User: The target is a DUF5655 domain-containing protein from Nitrobacteraceae: MSRTSKEFDFRKSVAYDAEAKRLFHSRAKSQLRRIATALGLEPGSYDLRSNQAGIAVSGEITLHGDRLYVQVSQSAMGHHSGVLFRNCKGRKDYVGGPNNFASLDLLNRPDELAHWIRGVCHV

The starting antibody Fv is: VH: EVKLVESGGGLVQPGGSRKLSCAASGFTFDDYNMAWVRQAPGKGPEWVAFIALGDYYKYYADTVTGRFTISRENAKNTLYLEMSSLRSEDTAMYYCARYPPDIGYEDYGYYWGQGTSVTVSS VL: DVVMTQTPLSLPVSLGDQASISCRSSQSVLFKNVFNLLHWYLQKPGQSPKLLIYKASNRFSGVPDRFSGSGSGTDFTLKISRVEAEDLGVYFCSQDYEPPETFGGGTKLEIK

Folding the sequences together gives this model.
Amino acid sequence: MSRTSKEFDFRKSVAYDAEAKRLFHSRAKSQLRRIATALGLEPGSYDLRSNQAGIAVSGEITLHGDRLYVQVSQSAMGHHSGVLFRNCKGRKDYVGGPNNFASLDLLNRPDELAHWIRGVCHV
Amino acid sequence: EVKLVESGGGLVQPGGSRKLSCAASGFTFDDYNMAWVRQAPGKGPEWVAFIALGDYYKYYADTVTGRFTISRENAKNTLYLEMSSLRSEDTAMYYCARYPPDIGYEDYGYYWGQGTSVTVSS
Amino acid sequence: DVVMTQTPLSLPVSLGDQASISCRSSQSVLFKNVFNLLHWYLQKPGQSPKLLIYKASNRFSGVPDRFSGSGSGTDFTLKISRVEAEDLGVYFCSQDYEPPETFGGGTKLEIK
Repeated sequence: MSRTSKEFDFRKSVAYDAEAKRLFHSRAKSQLRRIATALGLEPGSYDLRSNQAGIAVSGEITLHGDRLYVQVSQSAMGHHSGVLFRNCKGRKDYVGGPNNFASLDLLNRPDELAHWIRGVCHV
Repeated sequence: EVKLVESGGGLVQPGGSRKLSCAASGFTFDDYNMAWVRQAPGKGPEWVAFIALGDYYKYYADTVTGRFTISRENAKNTLYLEMSSLRSEDTAMYYCARYPPDIGYEDYGYYWGQGTSVTVSS
Repeated sequence: DVVMTQTPLSLPVSLGDQASISCRSSQSVLFKNVFNLLHWYLQKPGQSPKLLIYKASNRFSGVPDRFSGSGSGTDFTLKISRVEAEDLGVYFCSQDYEPPETFGGGTKLEIK
């Protein structure tokens, strides 16, 4: 049985593959927008940024709102990959509160991830 | 169920060569990063080599760099380790391993095969 | 590379005893102030290592609750509250905080 082709595999390595990296960023942004919608965040109430710097790793995709910071990244060998999220004090607060981590697989479950975020963060 | 079966071990003389194979089943092989880990008699395991999916990005332990080559054939669900210039210090059980999925995964750890033994002796 | 040091190297026990195994890392393995990336494996003769405890204190599926892990940063302990015959073998700790993954030298749990 082949895997379903409906879901993007966020765990598939993008190392040294510029097109895979671009697609990873595009798809992560799409899922972060879905998560923001599930959290009730209005358009314009958050910044959604893509940093593709670095060849061996994915770079970072971030959602930075008034009280929420989310970062998606893939490590070179996969074992440090994940979705980091925490409270922050504003859209210029890059330090924030305690970090939380979810599996990249939860990007394909935006309602579930939004539920977890709401349970541990003040959104 | 994840299943990894190694083969190709045996006795080899110093300076010799050997190619190990690992047949994978129970998961979509194409979607996973893979590794080789070895364990010398009476010692703890030692990571040997890593290969990413589809793009052949590879990373080696310093102890084997320039002598070992990791590769994969996704169409055959098979991982390989080509070993050359073998030394007595390479004597070990060699395990095929599926690399951990990510930091947030609840069942964190490598999935290992049963291993294939390589003995380098005159 | 992060060096993992286990003590003791050999731990003779009677069935029913409590056992305690120490693992120390040469640097902190606490990832982002959330996860201790320290794992415990049991290897029985003729088998590959099998995961027991991941991220310092989480029991892997099917692992009995007599196994517990504790510690943080650089010092970690695996405890077996009441040793059974099936628990005998060699225990390894490992870290994957900083590549490459490294393992301790092992602790052999054996009958007196």

Where do they meet?

Advisor: The site centres on the target's Met77 to Ser81 loop and the stretch from Phe101 to Leu104. All structures and binding outcomes here are computed, not measured. Numbering is sequential along each chain; antibody residues are marked heavy or light, and the rest are the target's.

User: Heavy Ile103 and light Phe31 both rest against His80 and Phe101. Characterise the outcome of heavy Ile103Asn/light Phe31Trp.

Advisor: Predicted binding is greatly impaired, with no reliable pose. Asparagine may be too polar for this aromatic patch, or tryptophan too bulky.

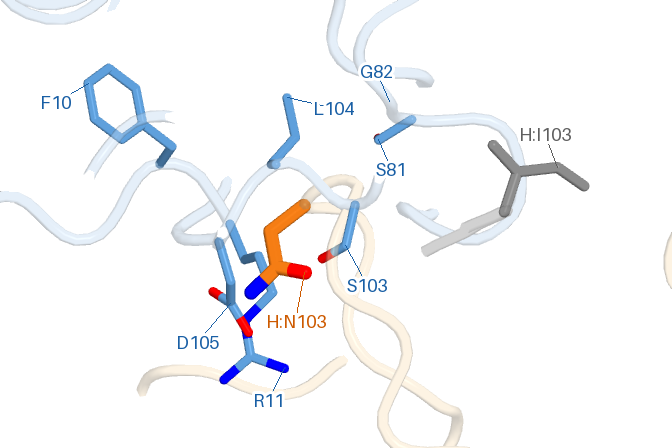
Heavy Ile103Asn is overlaid on the earlier pose, old side chain gray and new orange, with target residues including Ser81 and Ser103 in blue. In every panel, a dashed line is a polar contact in that particular model; some don't hold up in repeat predictions, and the text doesn't count them.

User: Heavy Tyr99 touches Met77 and His79, and light Phe35 touches Phe101. Would heavy Tyr99Ser/light Phe35Ala hold the target more firmly?

Advisor: No, far less firmly in the prediction, and the pose is uncertain. Removing both rings probably leaves gaps.

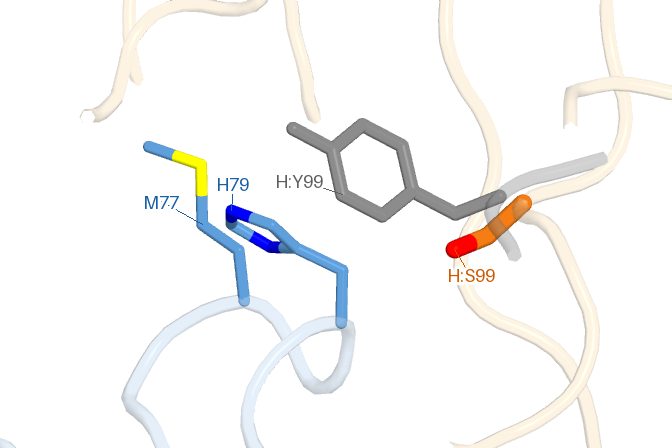
Heavy Tyr99Ser is overlaid on the earlier pose beside Met77 and His79.

User: Heavy Phe50 and light Pro99 both contact Met77. Is heavy Phe50Leu/light Pro99Phe stronger or weaker than the working design?

Advisor: It is predicted to be much weaker, with no dependable placement. Reshaping two walls around the methionine may spoil its fit.

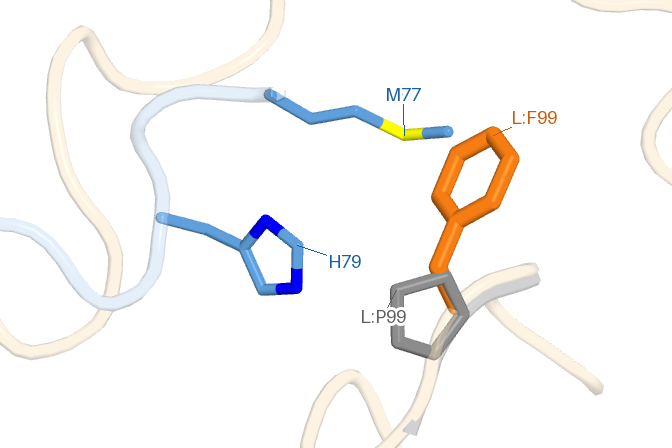
Light Pro99Phe is set on the earlier pose near Met77 and His79.

User: Heavy Asn33 grazes Met77, while heavy Tyr57 lies against Ala15 and Tyr16. Is heavy Asn33His/Tyr57Asn a help, a hindrance or neither?

Advisor: A predicted help, so this becomes the working design. In CDR-H1, heavy His33 meets Gly78 and His79; in CDR-H2, heavy Asn57 hydrogen-bonds to Ser13. Light Asp96 loses its packing against His79. Either the added ring or the new polar contact could explain the gain.

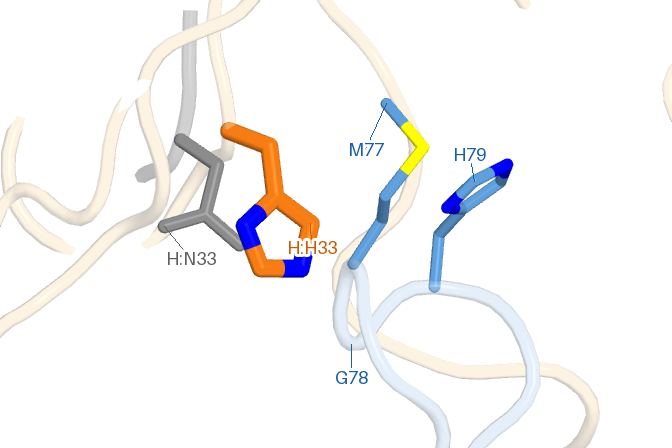
Heavy Asn33His appears in the new pose with Met77, Gly78 and His79.

User: Heavy Pro100 in CDR-H3 only brushes His79. How does binding shift, if at all, with heavy Pro100Asp?

Advisor: Computed binding shifts sharply downward, leaving no trustworthy pose. Proline may hold the loop in shape, or the added charge may be unwelcome.

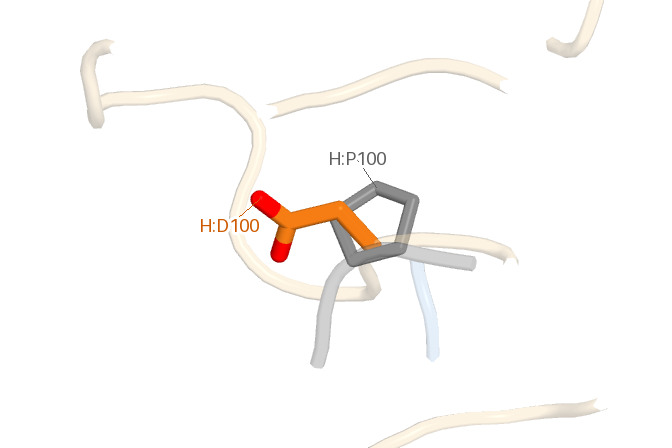
Heavy Pro100Asp is overlaid on the earlier pose, with no target residue close enough to draw.

User: Heavy Asp102 hydrogen-bonds to Ser103 and the Leu104 backbone; heavy Gly104 skims Ser81, Ala102 and Ser103. Characterise heavy Asp102Tyr/Gly104Gln.

Advisor: Modelled binding is severely impaired, and the contacts are unresolved. Tyrosine probably cannot reproduce the carboxylate's hydrogen bonds, and glutamine may crowd the loop.

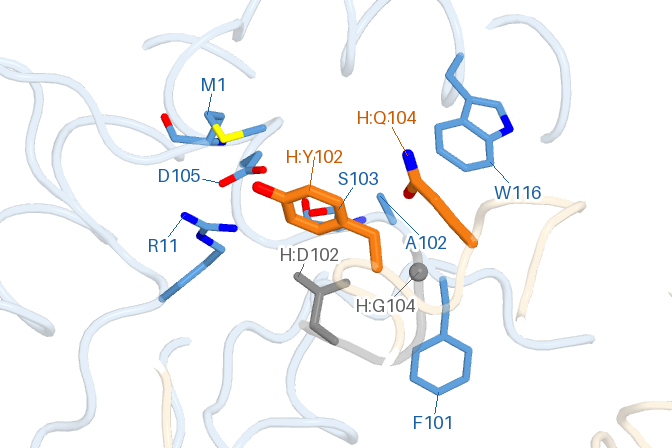
Heavy Asp102Tyr/Gly104Gln is placed on the earlier pose near Arg11, Phe101 and Ser103.

User: Heavy Tyr110 scarcely reaches His79, and light Pro99 sits against Met77. Would heavy Tyr110Gln/light Pro99Ala hold on more firmly?

Advisor: Yes, more firmly by prediction, and both substitutions join the working design. Light Ala99 keeps the Met77 contact, while heavy Gln110 has no lasting target partner. The contacts don't explain the gain.

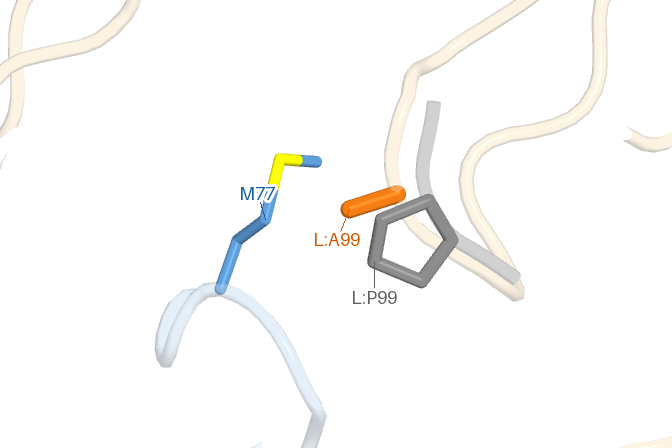
Light Pro99Ala appears in the new pose beside Met77.

User: Light Lys32 now touches Leu84, and heavy Asp102 bonds to Ser103 and Leu104. Is heavy Asp102Val/light Lys32Phe stronger or weaker?

Advisor: Much weaker, as computed, with no convincing pose. Valine's side chain cannot hydrogen-bond, a plausible cause, though this design alone cannot separate the substitutions.

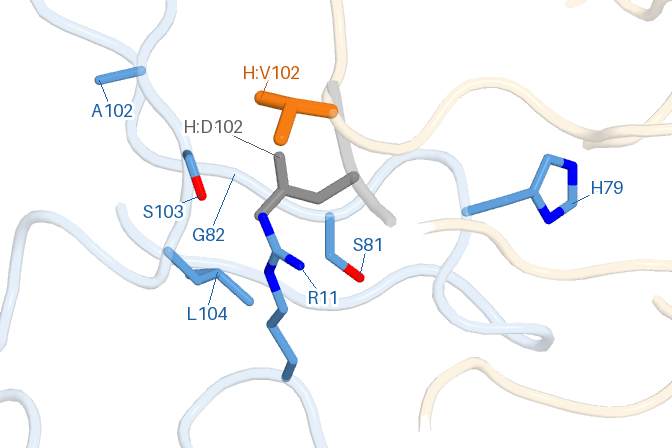
Heavy Asp102Val is shown with Arg11, Ser81, Ser103 and Leu104.

User: Heavy Tyr56 in CDR-H2 hydrogen-bonds to Asp9 and leans on Lys12. What is your verdict on heavy Tyr56Trp?

Advisor: A predicted hindrance. Tryptophan keeps the Lys12 contact but loses the bond to Asp9, suggesting that the hydroxyl is more useful here than a larger ring.

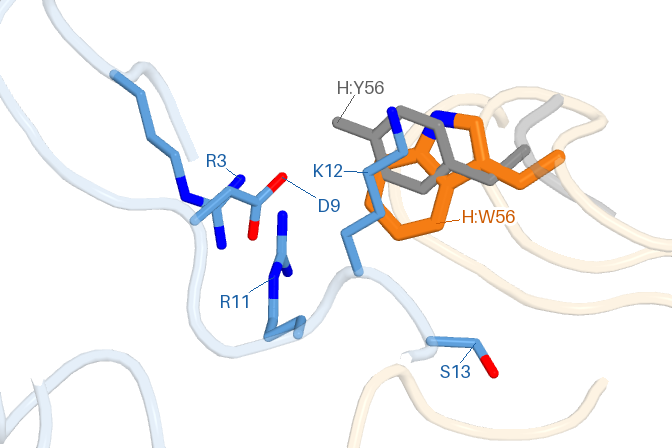
Heavy Tyr56Trp is shown with Asp9, Arg11, Lys12 and Ser13.

User: Light Leu37 in CDR-L1 nestles against His80, and heavy Asp102 has its Ser103 and Leu104 bonds. How does binding shift with heavy Asp102Asn/light Leu37Ile?

Advisor: Steeply downward in the prediction, without a credible pose. Both substitutions look conservative, but losing the charge or moving a side-chain branch may be enough to disturb the fit.

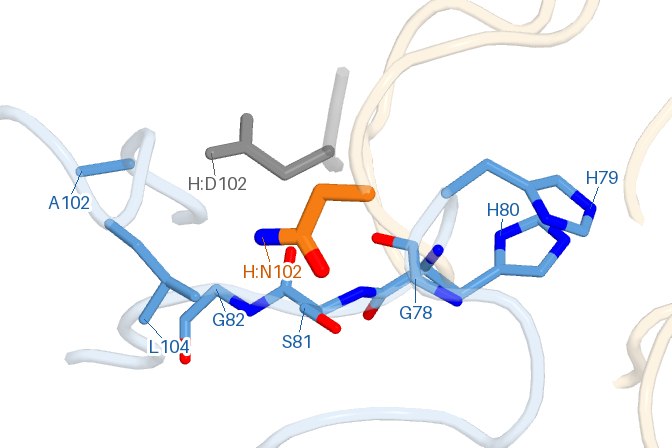
Heavy Asp102Asn is overlaid on the earlier pose near His79, Ser81 and Leu104.

User: Starting from those same contacts, characterise heavy Asp102Tyr/light Leu37Ala.

Advisor: Expected binding is greatly impaired, and the placement is again uncertain. Tyrosine may disrupt the polar contacts, while alanine is probably too short to support His80.

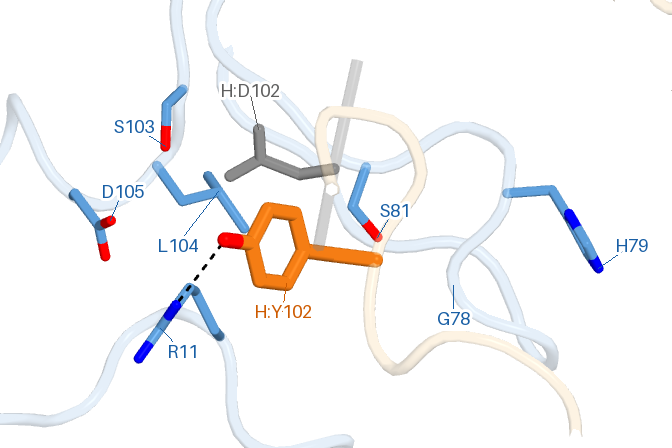
Heavy Asp102Tyr is shown with Arg11, Ser81, Ser103 and Leu104.

User: Would light Lys32Phe alone, replacing the lysine that touches Leu84, hold the target more firmly?

Advisor: Yes, the modelled hold is firmer, and the working design takes it on. Light Phe32 contacts Gln71, Ser73, Gly82, Leu84 and Phe101. A flat hydrophobic ring probably covers this uncharged strand surface better than a flexible, charged lysine. This also points to heavy Asp102Val as the problem in the earlier pairing.

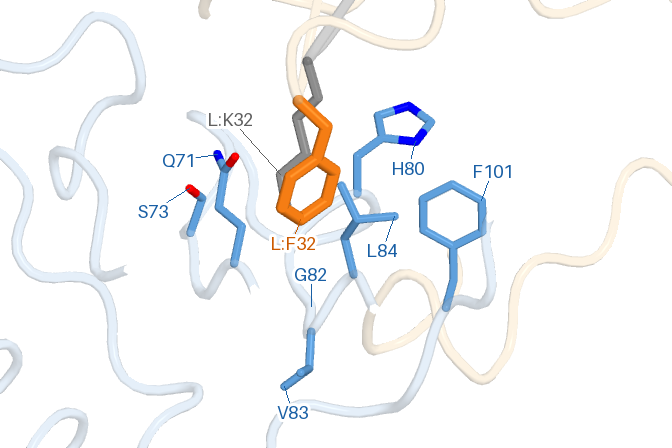
Light Lys32Phe is shown with Gln71, Ser73, Gly82, Leu84 and Phe101.

User: Light Leu37 still meets His80. Is light Leu37Gly stronger or weaker than the working design?

Advisor: Far weaker, by prediction. Glycine makes no stable target contact, and although light Phe35 now reaches His80, light Phe32 loses Gly82, Leu84 and Phe101. The leucine seems to brace the neighbouring loop as well as touching the target.

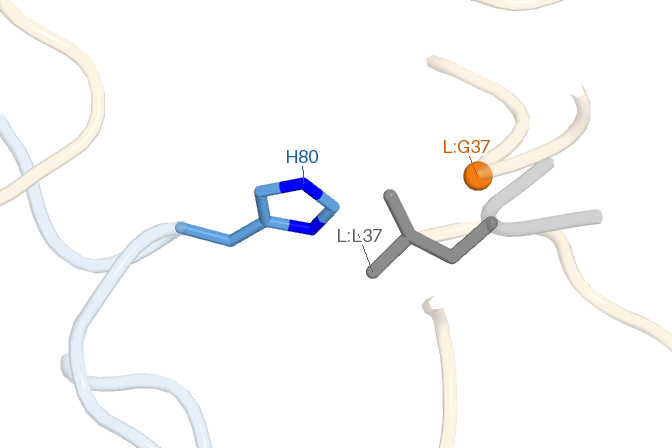
Light Leu37Gly is shown beside His80.

User: Light Asp96 in CDR-L3 hydrogen-bonds to His79 and His80, the latter also touched by light Leu37. Does light Leu37Asn/Asp96Gln help or hinder?

Advisor: It is a large predicted hindrance. Light Asn37 hydrogen-bonds to His80 and heavy Tyr59 to the Ala76 backbone, but light Gln96 makes only a backbone hydrogen bond to His80. Light Phe31 also loses Ser75, and light Phe32 loses Gly82. The new bonds apparently cannot replace the leucine's packing and a carboxylate bridging both histidines.

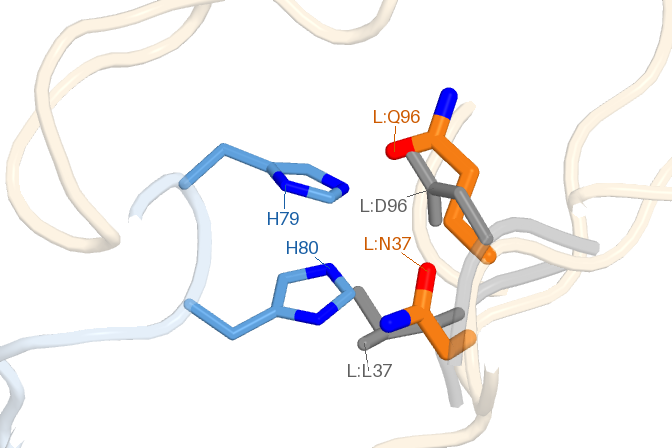
Light Leu37Asn/Asp96Gln appears in the new pose with His79 and His80.

User: Heavy Asp102 touches Arg11 and Ser81 besides bonding to Ser103 and Leu104; light Glu101 grazes Met77. How does binding shift with heavy Asp102Thr/light Glu101Phe?

Advisor: Far downward, as modelled. Light Phe101 settles against Met77, but the pose moves and heavy Thr102 has no consistent target contact. Heavy Tyr99 and heavy Pro100 leave His79, and heavy Ile103 loses its backbone bond there. Extra hydrophobic contact seems a poor trade for unseating CDR-H3.

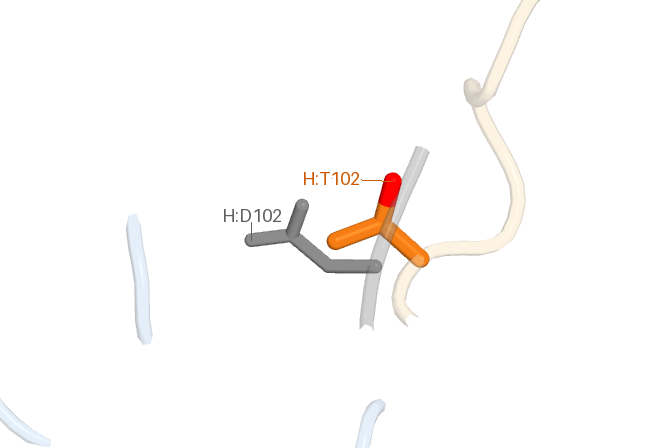
Heavy Asp102Thr appears in the new pose, with no target residue close enough to draw.

User: Heavy Leu53 has no regular target partner, and heavy Pro101 brushes Arg11, Gly78 and His79. Characterise heavy Leu53Ile/Pro101Val.

Advisor: Predicted binding is greatly impaired. Heavy Ile53 still lacks a partner, heavy Val101 contacts Arg11, and light Phe31 gains Ser73. However, heavy His33 loses His79 and light Ala99 loses Met77. Removing the proline may alter CDR-H3's shape, though neither substitution is isolated.

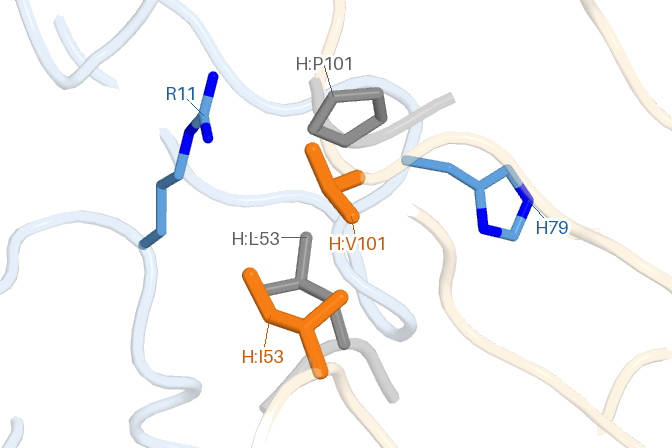
Heavy Leu53Ile/Pro101Val is shown with Arg11 and His79.

User: Which design is best overall?

Advisor: The one carrying heavy Asn33His/Tyr57Asn/Tyr110Gln and light Lys32Phe/Pro99Ala. It is predicted to bind far better than the start, with a confidently modelled interface.

Its sequence is: VH: EVKLVESGGGLVQPGGSRKLSCAASGFTFDDYHMAWVRQAPGKGPEWVAFIALGDYNKYYADTVTGRFTISRENAKNTLYLEMSSLRSEDTAMYYCARYPPDIGYEDYGQYWGQGTSVTVSS VL: DVVMTQTPLSLPVSLGDQASISCRSSQSVLFFNVFNLLHWYLQKPGQSPKLLIYKASNRFSGVPDRFSGSGSGTDFTLKISRVEAEDLGVYFCSQDYEAPETFGGGTKLEIK

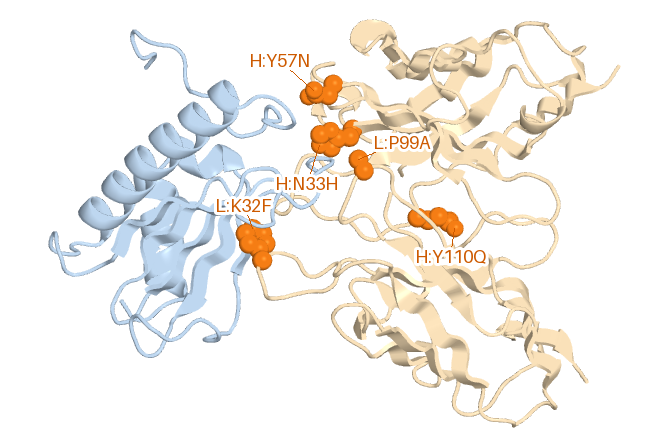
The whole final complex shows the target in pale blue, the binder in pale orange, and side chains that differ from the start as orange spheres.

User: What does this target want from a binder?

Advisor: The predictions favor close packing around Met77, His79 and His80. Heavy Trp47, heavy Phe50 and a small light Ala99 surround the methionine. Heavy His33, heavy Tyr99 and heavy Pro100 present rings to His79, light Leu37 supports His80, and the acidic light Asp96 bonds to both histidines.

They also favor aspartate at heavy 102 for bonding to Ser103 and Leu104, beside a hydrophobic heavy Ile103 whose backbone pairs with His79 and Ser81. Phenylalanines at light 31, 32 and 35 cover the adjoining loop and strands, and tyrosine is preferred to tryptophan at heavy 56.

They argue against replacing heavy Asp102, stripping light Leu37, disturbing the CDR-H3 prolines, or adding a contact at the expense of this network, although much of that evidence comes from paired substitutions.